Designing a nanobody against a DUF4440 domain-containing protein

The target is a DUF4440 domain-containing protein from Actinomycetota, with this sequence: MDATAGIHEGNEKFKRAVREADSATPPSLYTRDGKILPPNADAVSGSDSIADFWESFFELGITEARPVTQEVIPMGEYALEVGEFSVFSKDDLVDRGKIMVLWKKEDGVWKMHRDTWNSSVPLPEP

The starting nanobody, numbered sequentially along its chain like the target, is: QVQLVESGGGLVQAGGSLRLSCAASGSPIKYFITGWYRQAPGKQRELVAAINGAGSTNYADSVKGRFTLSRDNAKNTVYLQMNSLKPEDTAVYYCNVYVLLDYWGQGTQVTVSS

Modelled complex:
């Protein structure tokens, strides 16, 4: 499966996990040594910590995530995805921004190896 | 859904100390920016101190060196240690967890008498 198709399948699985508040599946969408690189926090690695991270987001009330891939640069066993995201609590848009995700083909499956994003929404003024 | 409960406010003489607590439930707060704001009568709410998911802290200039913010992830609680209190610190203090949705507690009154 080429990188673009593999990334699409991975993103669809992640979108479904968010809609279902399923924190158990997301770790399998990352490589064995995959990391989440979130804004304003330390990197998150390991299956239990990755599940805990996404569970915390679902518990905040997030019900939908919409990644939109804009660019895929294949590099053999790796591929770089650049794009945008939006995040919803029910029908309310609560965040939007940019993604840059390094994907890696692991055991024939494209998985997130380094998952990072940056919000485009300003923090509230004090 | 996150719920925040502030405690530890009260009346104290100038120069004294108080420790505020904000206990969170409904979601772990360790990945999110959490902090304290205050609002004195007739004034706008202002940031006092914030701690992010990496443990980095930021303080308003008016409280630097006197207030210390810390987080206990096991108890899902943030603490504001307030030393060398001044009458100008009199306000309602609010805990906030800010990420994608603003979550606020009900507030705890701190009154510093001269």
């Amino acid at each position: 499966m080429d990188a673009t198709a593999g990334i699409h399948e991975g993103n669809e699985k992640f979108k479904r996990a968010v809609r279902e508040a399923d924190s158990a599946t997301p770790p399998s969408l990352y490589t064995r040594d995959g990391k989440i690189l979130p804004p304003n926090a330390d990197a998150v690695s390991g299956s239990d910590s990755i599940a805990d991270f996404w569970e915390s987001f679902f518990e905040l009330g997030i019900t939908e995530a919409r990644p939109v891939t804009q660019e895929v640069i294949p590099m053999g066993e790796y591929a770089l995805e650049v794009g945008e995201f939006s995040v919803f609590s029910k029908d309310d848009l609560v965040d939007r921004g940019k993604i840059m995700v390094l994907w890696k083909k692991e055991d024939g499956v494209w998985k997130m190896h380094r998952d990072t994003w940056n919000s485009s929404v300003p923090l509230p003024e004090p | 859904q996150v719920q925040l409960v502030e405690s530890g406010g009260g009346l104290v003489q100038a120069g004294g100390s108080l420790r505020l607590s904000c206990a969170a439930s409904g979601s772990p707060i360790k990945y999110f920016i959490t902090g304290w704001y205050r609002q004195a009568p007739g004034k706008q709410r202002e940031l006092v101190a914030a701690i992010n998911g990496a443990g980095s802290t930021n303080y308003a200039d008016s409280v630097k060196g006197r207030f210390t913010l810390s987080r206990d992830n096991a108890k899902n609680t943030v603490y504001l240690q307030m030393n060398s209190l001044k009458p100008e610190d009199t306000a309602v203090y609010y805990c906030n967890v800010y990420v994608l949705l603003d979550y606020w507690g009900q507030g705890t009154q701190v009154t510093v008498s001269s």

All structures and changes in binding described here are computational predictions, not experimental observations.

What happens when P28I replaces a proline in the binder's CDR1? The design ranks far higher than the start and becomes the parent sequence. Proline rests against target S56, whereas isoleucine reaches E59 and L60 on the same helix. Binder S27 trades its bond to the S56 backbone for a hydrogen bond with target D52, and binder F32 picks up target F53. A branched hydrophobic side chain suits L60, and removing the proline ring may also let the loop settle more closely.

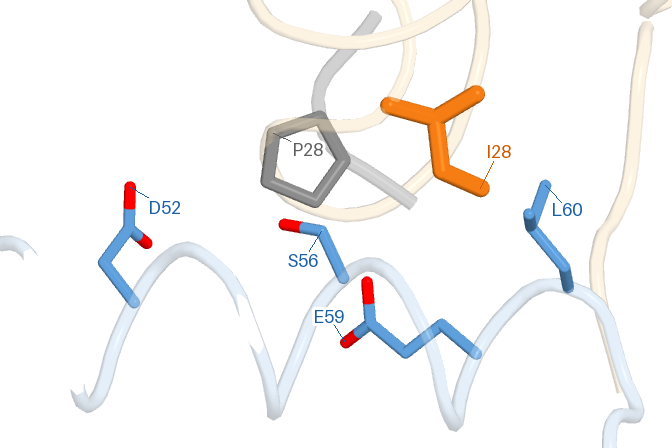
P28I is shown near target D52, S56, E59 and L60, with the old side chain gray, the new one orange and target residues blue. Here and below, any dashes link polar atoms that lie close in one sampled model; a bond that most other predictions lack is treated as absent in the text.

How does N52D, in the binder's CDR2, compare with this parent sequence? It ranks about the same and is not kept. Asparagine and aspartate have similar shapes and both lie against target N40, so the added charge seems to matter little.

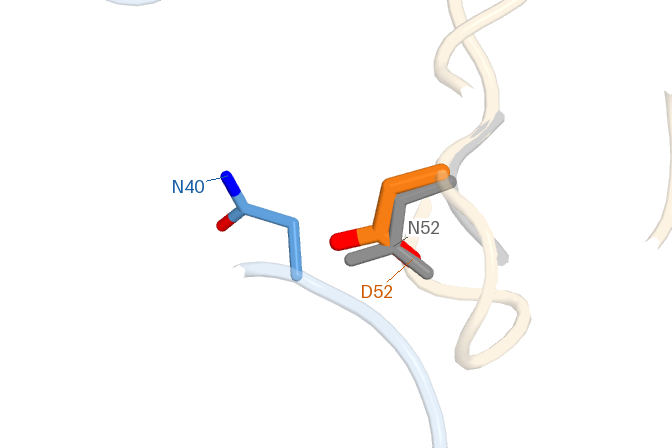
The binder's N52D is shown beside target N40.

What does L101R do in CDR3? The design ranks far lower, and the change is dropped. Leucine has no lasting contact with the target, while arginine touches target V94 but forms no salt bridge. Binder V2 loses its backbone hydrogen bond with target E59, and the I28 contact with target E59 and the F32 contact with target F53 disappear. An unpaired charge and a looser hold on the helix may account for the fall.

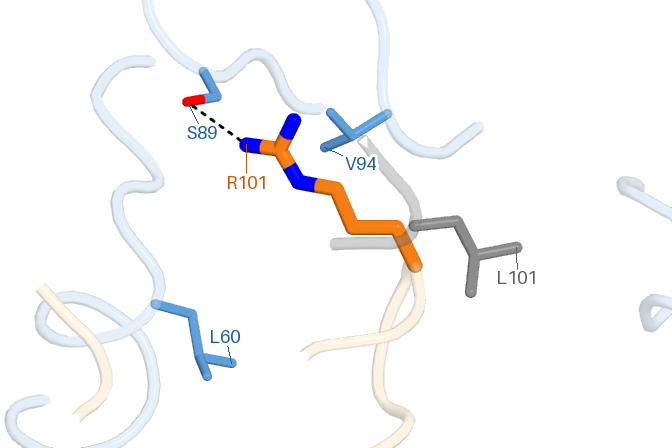
L101R is shown with target L60, S89 and V94.

How does N58G/L100R/Y103F fare, with one change in CDR2 and two in CDR3? The ranking is essentially unchanged, so the parent sequence stays. Glycine gives up the contact of binder N58 with target P126. Arginine at 100 replaces leucine's packing against target L60 with a hydrogen bond to its backbone, and also touches target V94. Neither aromatic residue at 103 engages the target consistently. Gains and losses could be cancelling, but this round cannot separate them.

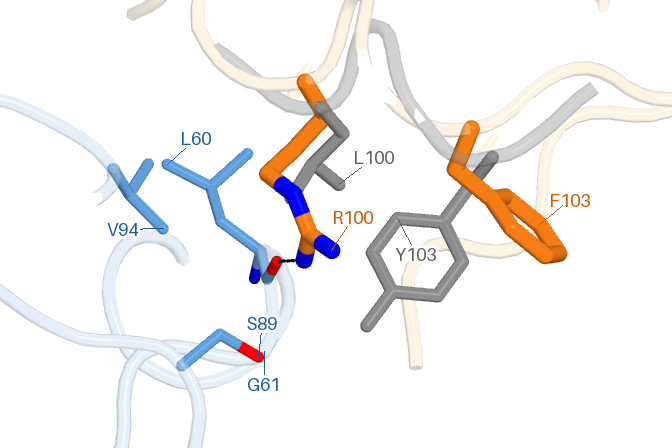
The L100R and Y103F changes are shown with target L60, G61, S89 and V94.

What if L100G removes that CDR3 side chain altogether? The design ranks level with the parent sequence and is set aside. Leucine's contact with target L60 is gone, and glycine only grazes target V94, D95 and V121. Binder V2 and Y103 now engage L60 and binder L101 reaches V94, though contacts with target F53, P124 and P126 are lost. The leucine appears dispensable, perhaps because other residues compensate.

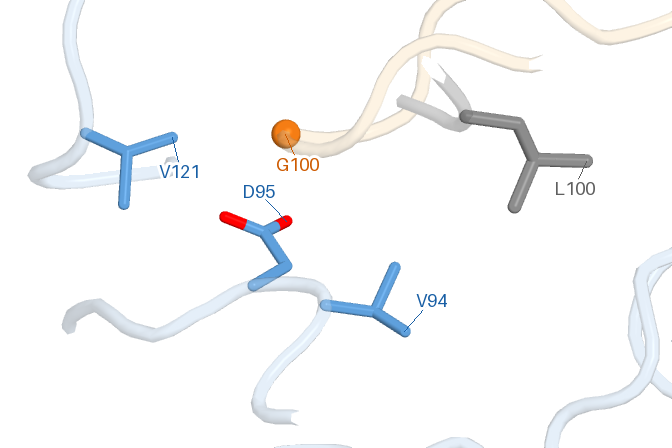
L100G is shown near target V94, D95 and V121, with the old binder overlaid on the new pose.

Where does S27L, in CDR1, leave the design? It ranks far lower and is discarded. Serine hydrogen-bonds to target D52, and its backbone bonds to target S56. The leucine variant cannot be placed reliably on the target, so its contacts are unknown. A likely cost is the hydroxyl, since leucine has no side-chain donor for an aspartate.

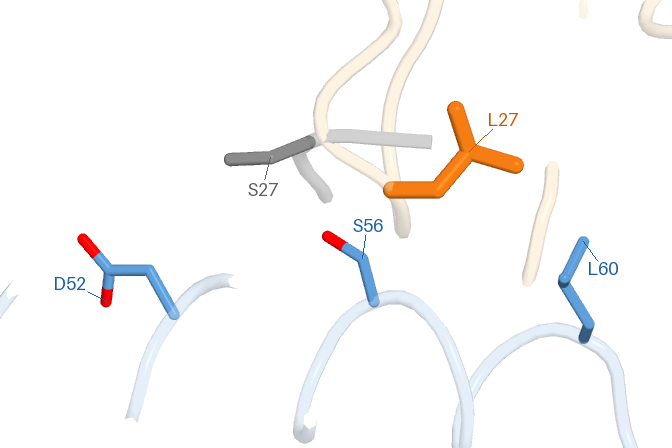
S27L is shown with target D52, S56 and L60.

What follows when G53A adds a methyl group to CDR2? The design ranks far below the parent sequence, which is retained. The backbone hydrogen bond with target N40 survives, and alanine adds a contact with target A41. However, binder framework residue L47 loses its hold on target P124, E125 and P126, a loss that a new bond from binder Y103 to target D92 does not appear to offset. Even a small side chain here may strain the loop or tilt the binder.

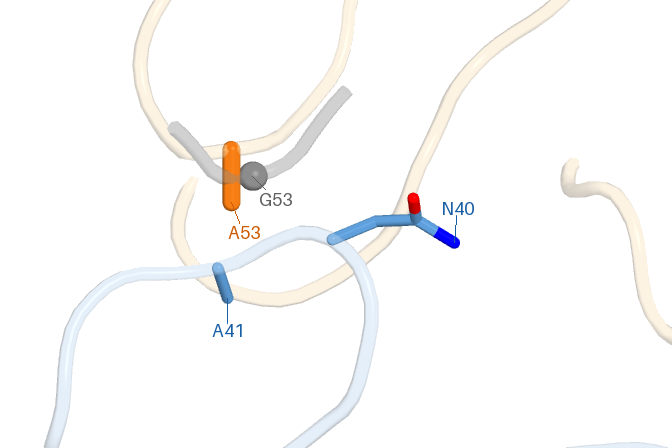
G53A is shown beside target N40 and A41.

What is the effect of F32E in CDR1? It ranks lower and is not adopted. Phenylalanine spreads across target F53, S56, F57 and L60, while glutamate keeps only L60. This face of the helix is largely hydrophobic, so a carboxylate probably both packs poorly and pays for being shielded from water.

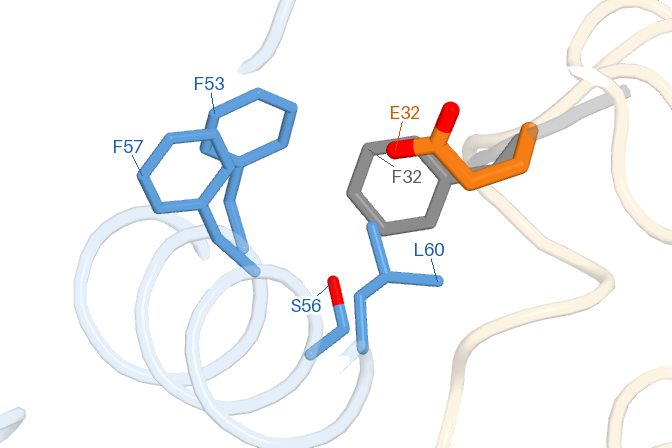
F32E is shown with target F53, S56, F57 and L60.

And what of Y31F, next door in CDR1? This design ranks lower, so tyrosine stays. Either ring sits against target V44, D52, F53 and S56, but only tyrosine hydrogen-bonds to the target's D52. Binder I28 also slips off target E59. With the ring's partners preserved, the missing hydroxyl is the most plausible cause.

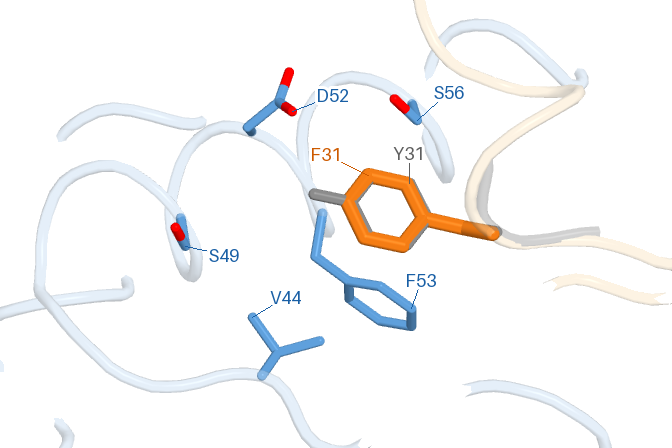
Y31F is shown with target V44, S49, D52, F53 and S56.

How does I33N, a polar replacement in CDR1, compare? There is no real change in rank, and it is not carried forward. Isoleucine leans on target N40, whereas asparagine only brushes target N40 and L123. The isoleucine contact seems to contribute little.

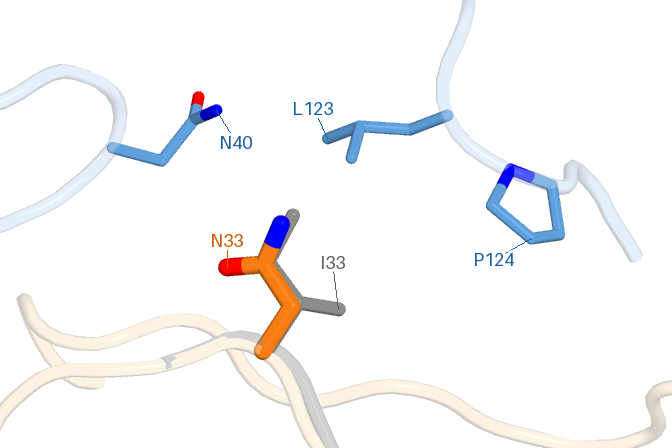
I33N is shown with target N40, L123 and P124.

What comes of G53Q in CDR2? The design ranks far lower and is dropped. Glycine bonds backbone to backbone with target N40, but the glutamine variant yields no dependable structure of the complex. Since both a small nonpolar and a longer polar side chain fare badly, the position probably needs glycine's compactness or backbone freedom.

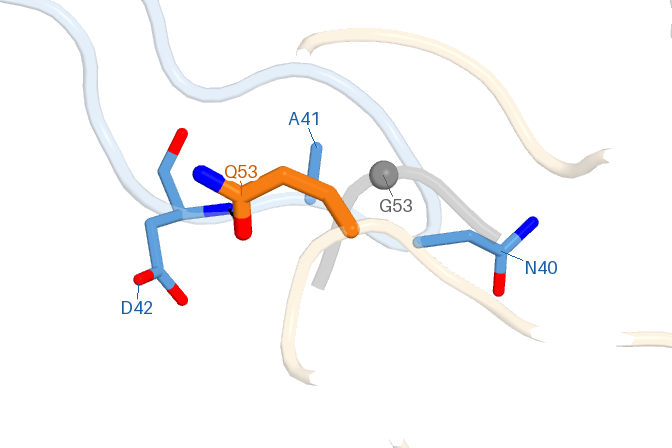
G53Q is shown with target N40, A41 and D42.

How does the design respond to V99Y in CDR3? It ranks higher and takes over as the parent sequence, now carrying P28I/V99Y. Valine touches only target L60. Tyrosine keeps that contact, extends to target V94 and D95, and hydrogen-bonds to D95, although binder I28 loses target E59. A ring tipped with a hydroxyl seems well matched to a site with hydrophobic residues beside an aspartate.

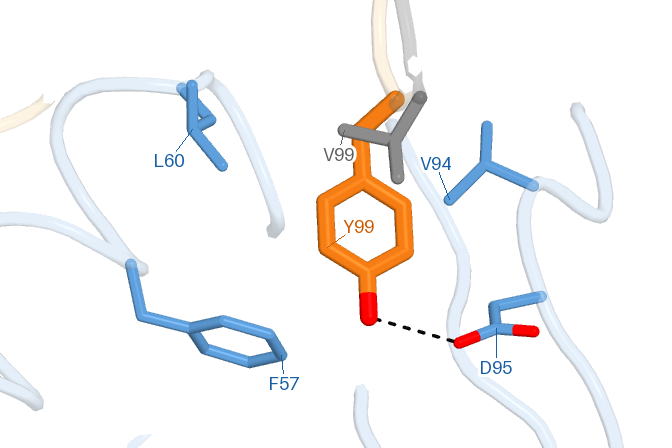
V99Y is shown with target F57, L60, V94 and D95.

What does I29F do in CDR1? It ranks on a par with the new parent sequence and is left out. Neither side chain makes a persistent contact with the target, and new packing between binder V2 and target E59 brings no evident benefit.

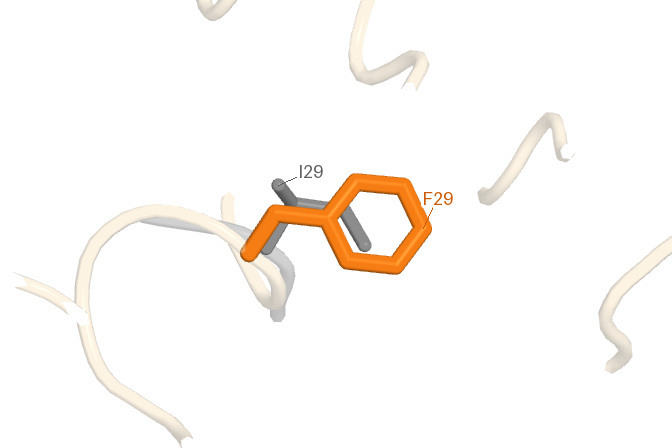
I29F is shown with no target residue near enough to be drawn.

How does the binder's N52D fare now that Y99 is present? Again the ranking holds steady, and the change is not kept. Aspartate lies against target N40 just as asparagine does, so this position seems indifferent to the swap in both backgrounds.

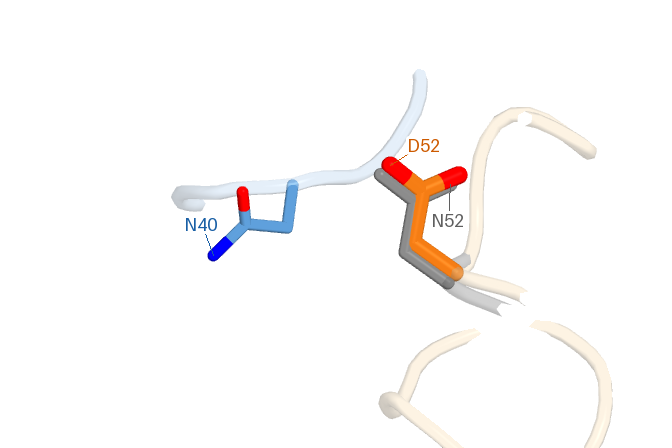
The binder's N52D is shown next to target N40.

And how does S27L fare with Y99 present? It ranks far lower once more and is discarded. Leucine settles against target S56 and L60, giving up serine's bond to target D52, and the binder shifts. Binder I28 moves from target L60 toward D52, binder Y31 loses its own hydrogen bond to that aspartate, and binder V2 loses its backbone bond with target E59. Serine may therefore help keep CDR1 aligned along the helix.

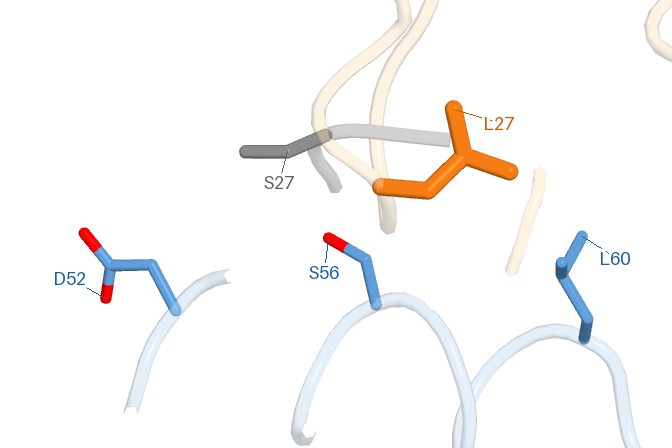
S27L is shown alongside target D52, S56 and L60.

What happens when I28V/L100G/L101R alters CDR1 and CDR3 together? The design ranks higher and becomes the parent sequence. Valine keeps isoleucine's contact with target L60 and adds S56. Glycine gives up L60 and merely skims target V94, D95 and V121. Arginine, where leucine had no regular partner, lies against target V94 and forms a salt bridge with target D92. Binder Y99 gains a hydrogen bond to target W117, and binder Y37 one to the backbone of target E125, while contacts of binder F32 and L47 are trimmed.

In the earlier background, L101R alone ranks far lower and L100G alone makes no difference. The neighboring glycine may give arginine the freedom to reach D92, but V28 and Y99 also distinguish this design, so no single change can take the credit.

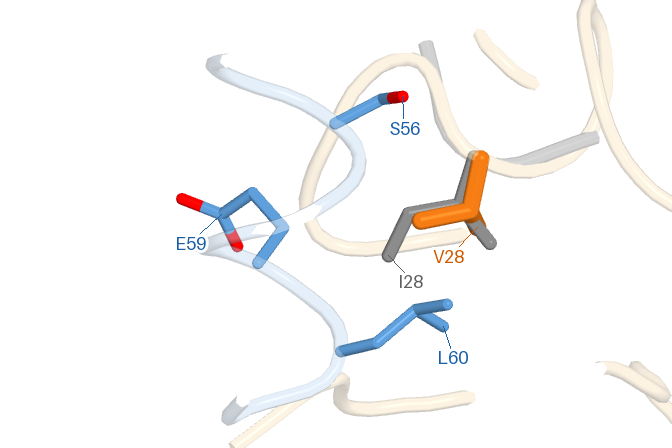
The I28V change is shown with target S56, E59 and L60.

This design, P28V/V99Y/L100G/L101R relative to the start, is the best overall. It ranks far higher than the starting nanobody, and its interface is predicted with confidence. Its sequence is: QVQLVESGGGLVQAGGSLRLSCAASGSVIKYFITGWYRQAPGKQRELVAAINGAGSTNYADSVKGRFTLSRDNAKNTVYLQMNSLKPEDTAVYYCNVYYGRDYWGQGTQVTVSS

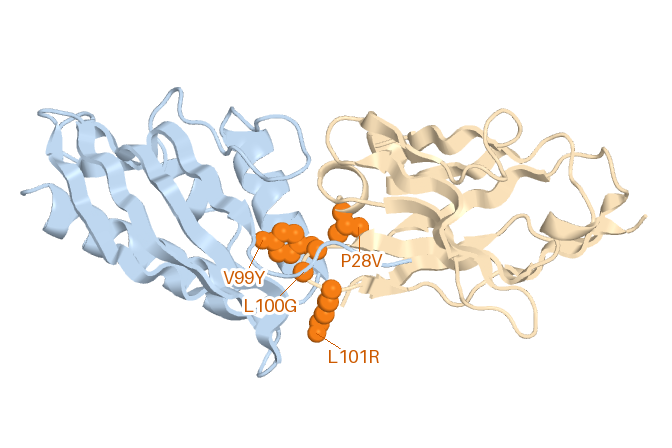
The final complex is shown with the target pale blue, the binder pale orange and side chains that differ from the start as orange spheres.

The predictions favor a binder whose CDR1 matches both sides of the target helix's character. For target D52, they favor hydroxyl donors at binder S27 and Y31, accompanied by a salt bridge from K30 that no round tests. For the surface around target F57 and L60, they favor an aromatic ring at 32 and a branched hydrophobic residue at 28. In CDR2, glycine at 53 is preferred against the target's N40 loop. In CDR3, tyrosine at 99 links target L60 to D95 and W117, and arginine at 101 is favored only in the combination where it pairs with target D92.

Binder positions 29, 33, 52 and 100 tolerate the replacements tried. What the predictions argue against is leucine at 27, losing the hydroxyl at 31, an acidic residue at 32, a side chain at 53, and arginine at 101 without a charged partner.